# Side-chain replacements in a minibinder against a Rhodococcus GyrI-like protein

Target, a GyrI-like small molecule binding domain protein from Rhodococcus: MTLQHIPTRRLAFVRVTGPFGQGNAQAIADIRQWASRRGLLRDDAILCGIPRDDPSVTPPDECRYDAAIVVSDGLELDGAVGDDSLHGGEYAVFDVPHTAEGVGEAWSSIFGEIETRGLAVNNEPIFEMYTSELLARHLCQLWVPLQ

Starting minibinder, 94 residues: MSALRGGLSRRQKRKLKRLGEEAFAQVAHMLGAKKAMEAFKRLKEVLEAIERESGAEVRRALIEFYRYLRRVGGGLTREKAREFIRRLEEILRE

The site on the target comprised a helical face bearing W107, S108, F111, G112 and E115, an adjoining loop from V121 to I126, and loops carrying F20 and D54 to S56. Helices 1 and 2 of the starting binder supplied most of the contacts.

All structures and binding effects were computed, and none was measured. Each variant was built on and compared with the template, meaning the best design at that point.

## F40Y

Binder F40, in helix 2, lay against target S108, F111 and G112. F40Y yielded a binder predicted to grip the target about as firmly as the template, and it was not adopted. Tyrosine kept the same neighbours, suggesting that the ring made the contact and the hydroxyl added little.

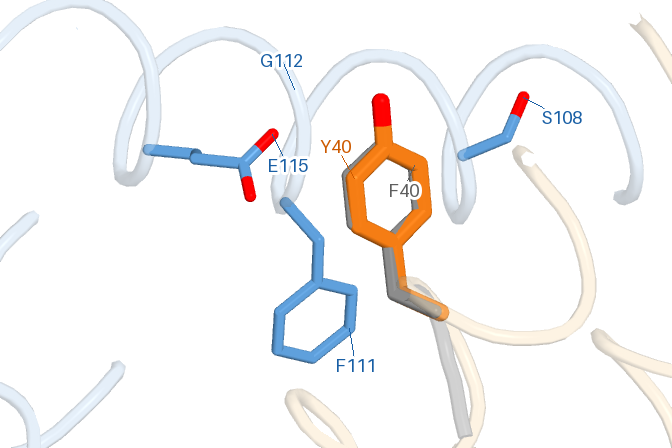
F40Y beside target S108, F111, G112 and E115, with the old side chain in gray, the new one in orange and target residues in blue. Only one of the repeated predictions is pictured each time, with dashes for its possible hydrogen bonds; the description keeps to bonds found in a majority of the models.

## E22D and A33L

Binder E22, in helix 1, grazed target G104, while A33, in helix 2, sat against V121, I126 and P145. The pair of replacements was predicted to weaken binding greatly and was discarded. The variant could not be placed reliably on the target. Leucine may have been too bulky for the space around A33, although its effect was not separated from that of E22D.

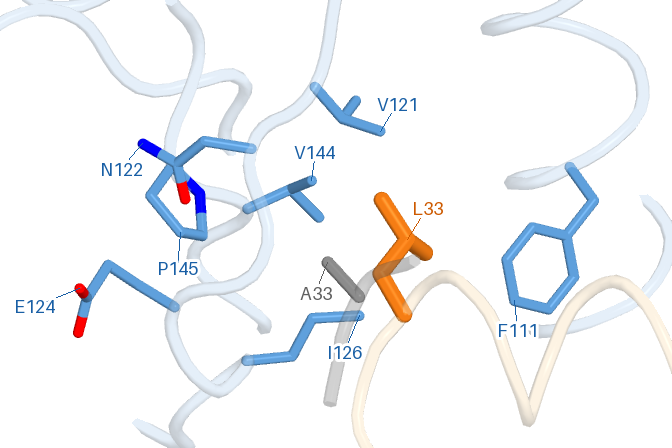
A33L among target V121, N122, E124, I126 and P145.

## G32R

Binder G32, in the loop between helices 1 and 2, had no persistent contact with the target. Once G32R was introduced, the design became a much weaker binder in the prediction, and the template stood. No dependable binding geometry emerged. Glycine allows backbone shapes that other residues adopt poorly, so arginine may have strained the loop in this sequence context.

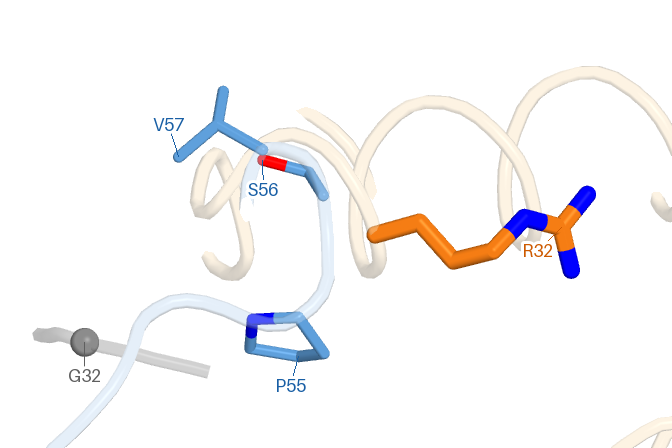
G32R near target P55, S56 and V57, with the variant superimposed on the template's pose.

## M30V, K34Y and K44N

Binder M30, in helix 1, touched target F20. In helix 2, K34 lay along target V121, N122 and N123, and K44 formed a salt bridge with E115. Carrying all three replacements, the variant was expected to be a far weaker binder than the template and was set aside. Its position on the target was uncertain. Possible causes included the lost charge pair, a bulky ring at position 34 and valine's low helix propensity.

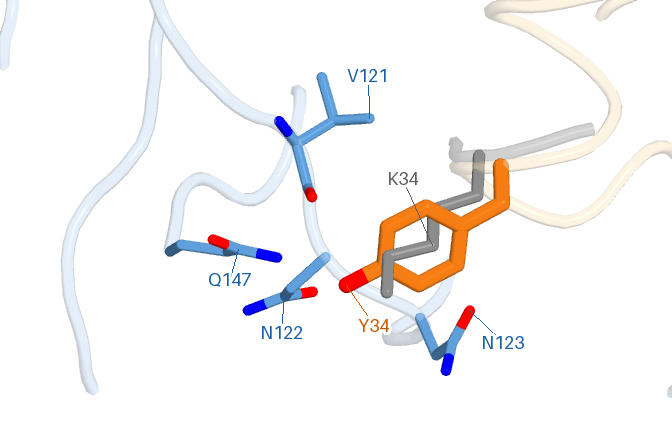
K34Y beside target V121, N122, N123 and Q147.

## L31F and K34Y

Binder loop residue L31 rested on target P55, and K34 on V121, N122 and N123. The prediction for L31F with K34Y was a large loss in affinity, so neither was kept. F31 still met P55, but Y34 only brushed the target loop. A rigid ring may follow that surface less well than a flexible lysine, though L31F could also have contributed.

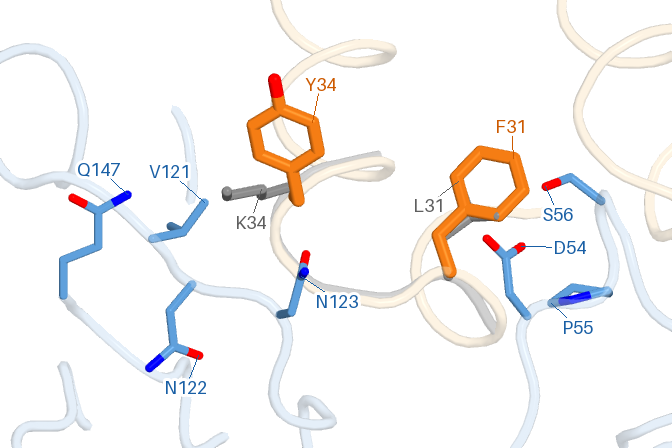
K34Y and L31F with target D54 to S56 and V121 to N123.

## G32F, A33H and M37Y

Binder G32 lacked a stable partner, A33 adjoined target V121, I126 and P145, and M37, in helix 2, contacted F111, I114 and V121. When introduced together, these replacements severely impaired modelled binding and were rejected. The complex was too uncertain to assign contacts. Three rings placed so close together plausibly overcrowded this part of the interface.

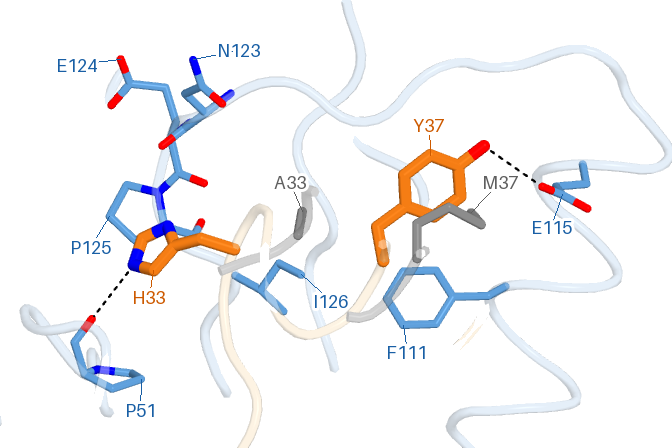
A33H and M37Y with target F111, E115 and N123 to I126.

## F24I, K34R and K44Q

Binder F24, in helix 1, lay against target W107, S108 and F111, while K34 followed V121 to N123 and K44 paired with E115. The replacements yielded a binder predicted to hold the target far less firmly, and the template was retained. No trustworthy pose was obtained. Removing the ring that faced two target aromatics may have been costly, but neither lysine replacement could be excluded as a cause.

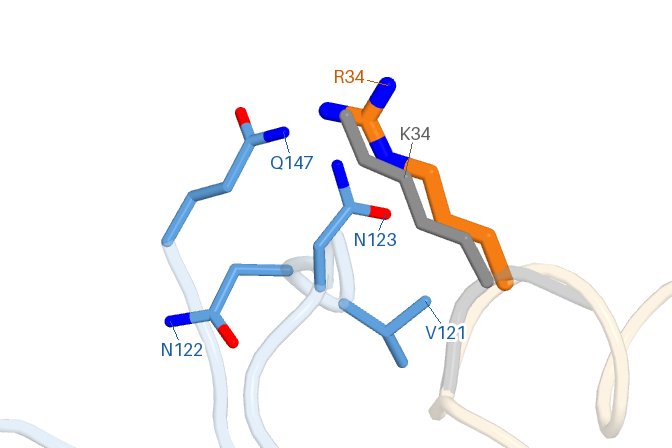
K34R beside target V121, N122, N123 and Q147.

## K44R

Binder K44 supplied the positive partner for target E115. K44R was expected to leave binding essentially unchanged and was not carried forward. Arginine preserved the salt bridge, and binder A33 gained a backbone hydrogen bond with target E124 without evident benefit. Either basic side chain appeared adequate at position 44.

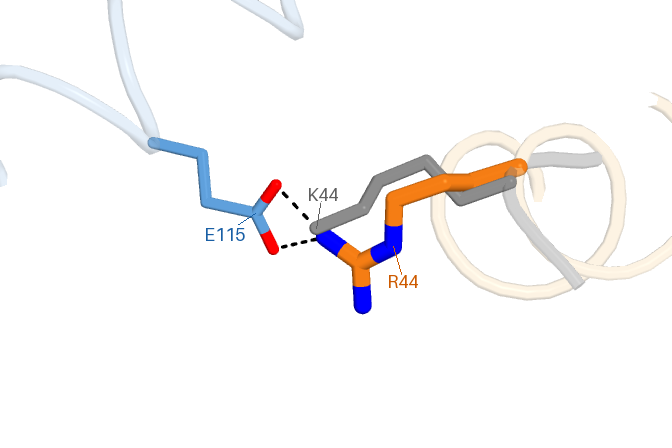
K44R opposite target E115.

## G32R, A33P and R93A

Neither binder G32 nor R93, in helix 4, touched the target consistently, whereas A33 met V121, I126 and P145. Once these replacements were introduced, the design became a tighter binder in the prediction, and it was adopted as the template.

R32 hydrogen-bonded to the backbone of target R52 and N123 and lay against D54, N123 and P125. P33 kept alanine's partners and added target N122, N123 and E124. Elsewhere, binder A28 shifted from target W107 to F111 and M37 reached E115, while L31 eased away from P55 and K34 from N123.

Because G32R alone had been strongly unfavourable, its effect evidently depended on the accompanying replacements. Proline restricts the backbone and suits the start of a helix, so it may have shaped the loop to present the arginine. The separate contributions of A33P and R93A were not established.

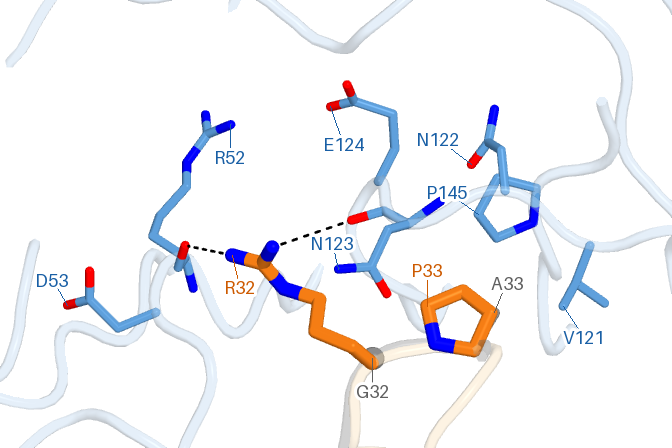
A33P and G32R with target R52, D53, V121 to E124 and P145.

## G75F

Binder G75, in the loop after helix 3, made only marginal contact with target F20. Carrying G75F, the variant was predicted to be a stronger binder and became the template. The new ring settled against target P19, F20 and P55. The gain belonged to this single replacement and probably came from burying nonpolar surface, since proline and phenylalanine both make good partners for an aromatic ring.

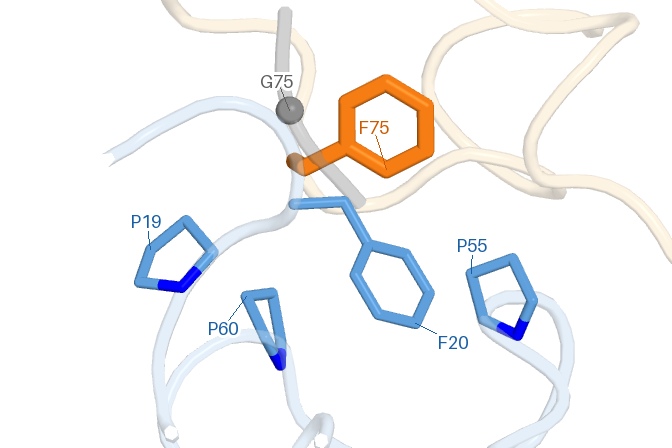
G75F with target P19, F20, P55 and P60.

## A25I, M30T and G74I

In binder helix 1, A25 touched target W107, and M30 now contacted F20, P51 and Y65. Binder loop residue G74 skimmed target P55 and P60. The computed result for this combination was a large loss in affinity, and it was dropped.

I25 met target G104 instead of W107, and T30 kept only F20. I74 engaged target P55, P59 and P60. Binder K35 gained a salt bridge with D54 and a hydrogen bond to S56, while E21 lost its hydrogen bond to S108. The β-branched residues may have unsettled helix 1 enough to outweigh the added contacts.

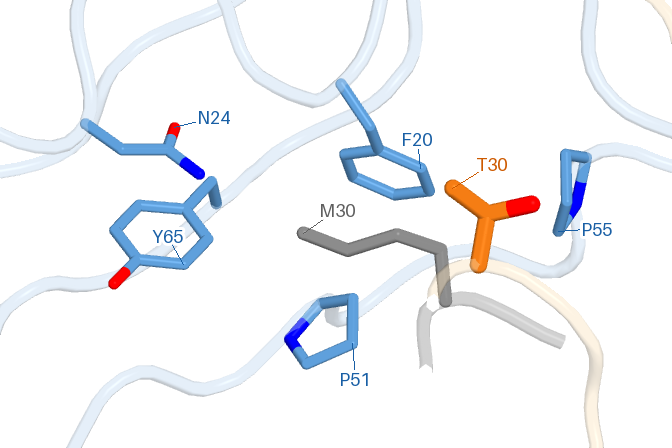
M30T with target F20, N24, P51, P55 and Y65.

## R18K, E21I and F40I

In binder helix 1, R18 had no lasting contact in this template, and E21 touched and hydrogen-bonded to target S108. Binder F40 covered S108, F111 and G112. When introduced, the three replacements impaired predicted binding and were not kept.

K18 grazed target E101, I21 lay against G104, and I40 contacted W107, S108 and F111 but not G112. Binder F24 also lost contact with S108 and F111, and A25 with W107. This suggested a poorer fit along the target helix, which could not be traced to any one replacement.

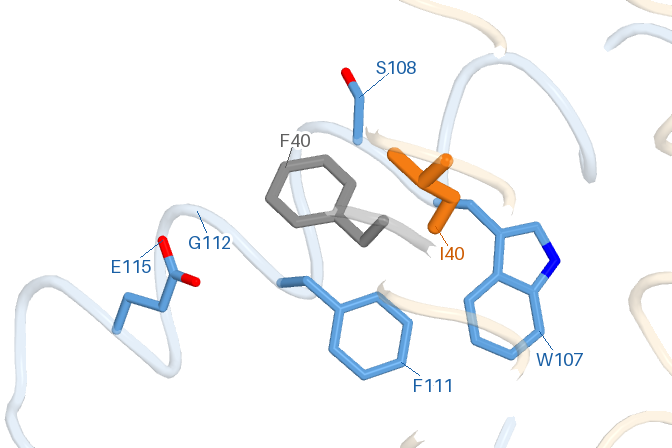
F40I with target W107, S108, F111, G112 and E115.

## F24Y, L31F and R32D

Binder F24 contacted target W107, S108 and F111, and L31 lightly touched P55 and I126. Binder R32 hydrogen-bonded to the backbone of R52 and N123 and lay against D54 and P125. The replacements yielded a binder expected to grip far less firmly, leaving the template in place. Its binding geometry was unresolved. Aspartate cannot donate arginine's side-chain hydrogen bonds and might be repelled by target D54, making R32D a plausible but unproven cause.

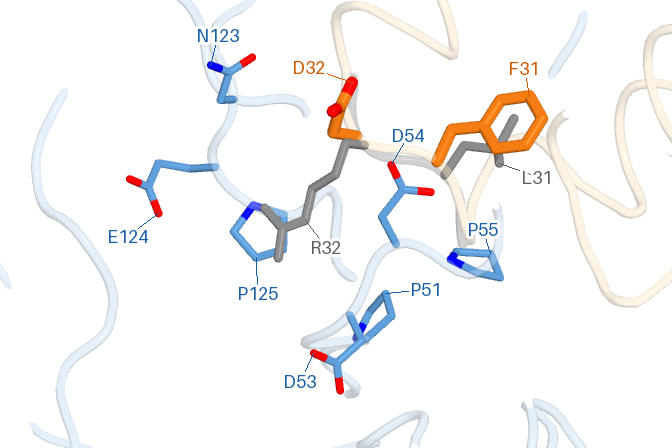
R32D and L31F with target D53 to P55 and N123 to P125.

## F40Y in the updated template

Binder F40 still rested on target S108, F111 and G112. F40Y was predicted to leave binding about the same and was not adopted. Y40 kept those contacts and also reached target E115. Both trials of this replacement suggested that the hydroxyl was tolerated but offered no advantage.

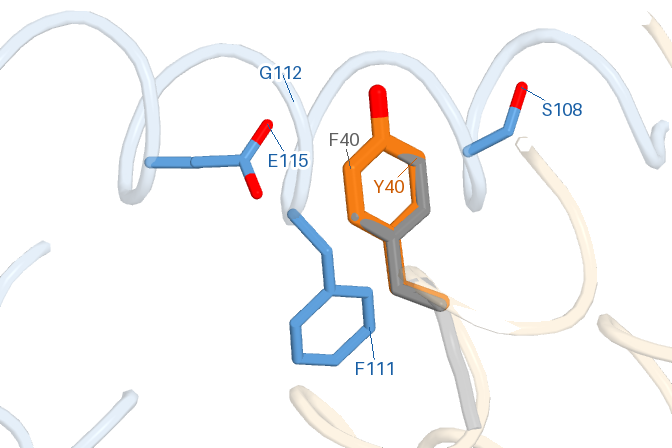
F40Y beside target S108, F111, G112 and E115.

## H29M and M30A

At the end of binder helix 1, H29 touched target W107, and M30 contacted F20, P51 and Y65. Once both replacements were introduced, modelled binding became tighter, and the variant took over as the template.

M29 kept W107 and extended to target strand residues F127 and E128, while A30 retained only F20. Binder R32 regained side-on contact with N123, E21 lost its hydrogen bond to S108, and M37 lost contact with V121. Flexible, nonpolar methionine may have reached surface that histidine could not, and alanine may have supported the helix better than valine or threonine had. Neither replacement was examined alone.

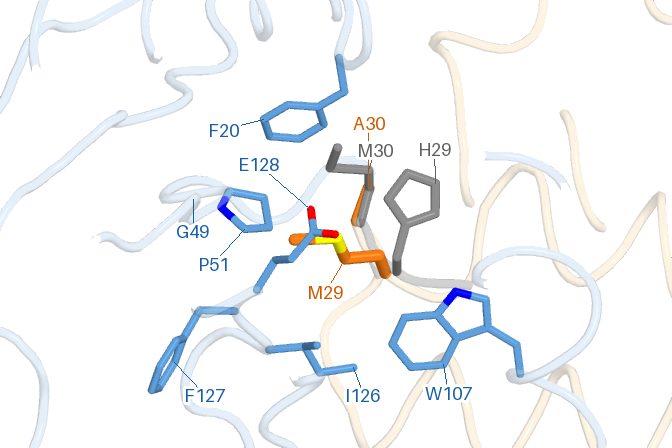
H29M and M30A with target F20, P51, W107, F127 and E128.

## Final design and interface preferences

The best design carried H29M, M30A, G32R, A33P, G75F and R93A. It was predicted to bind far better than the starting design, with a confidently modelled interface.

Final sequence: MSALRGGLSRRQKRKLKRLGEEAFAQVAMALRPKKAMEAFKRLKEVLEAIERESGAEVRRALIEFYRYLRRVGGFLTREKAREFIRRLEEILAE

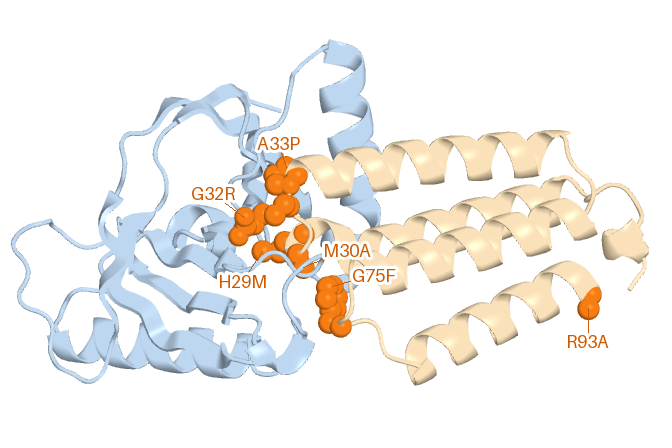
The final complex, with the target in pale blue, the binder in pale orange and side chains that differ from the start as orange spheres.

The predictions favoured nonpolar coverage of target W107 and F111 by binder F24, A28, M29, A36, M37 and F40. Either phenylalanine or tyrosine served at position 40, and either lysine or arginine at position 44, opposite target E115. Against the target loops, they favoured an aromatic ring at binder position 75, and arginine at 32 when accompanied by a compact proline at 33. Binder K34 lay along target N122 and N123, and V72 made a backbone hydrogen bond with S56.

The clearest feature to avoid was G32R on its own. Disfavoured combinations also contained aspartate at binder position 32, leucine or histidine at 33, phenylalanine at 31, tyrosine at 34, a neutral amide at 44, or β-branched residues at 24, 25, 30 or 40. These cautions remained tentative, because each of those replacements was evaluated only alongside others.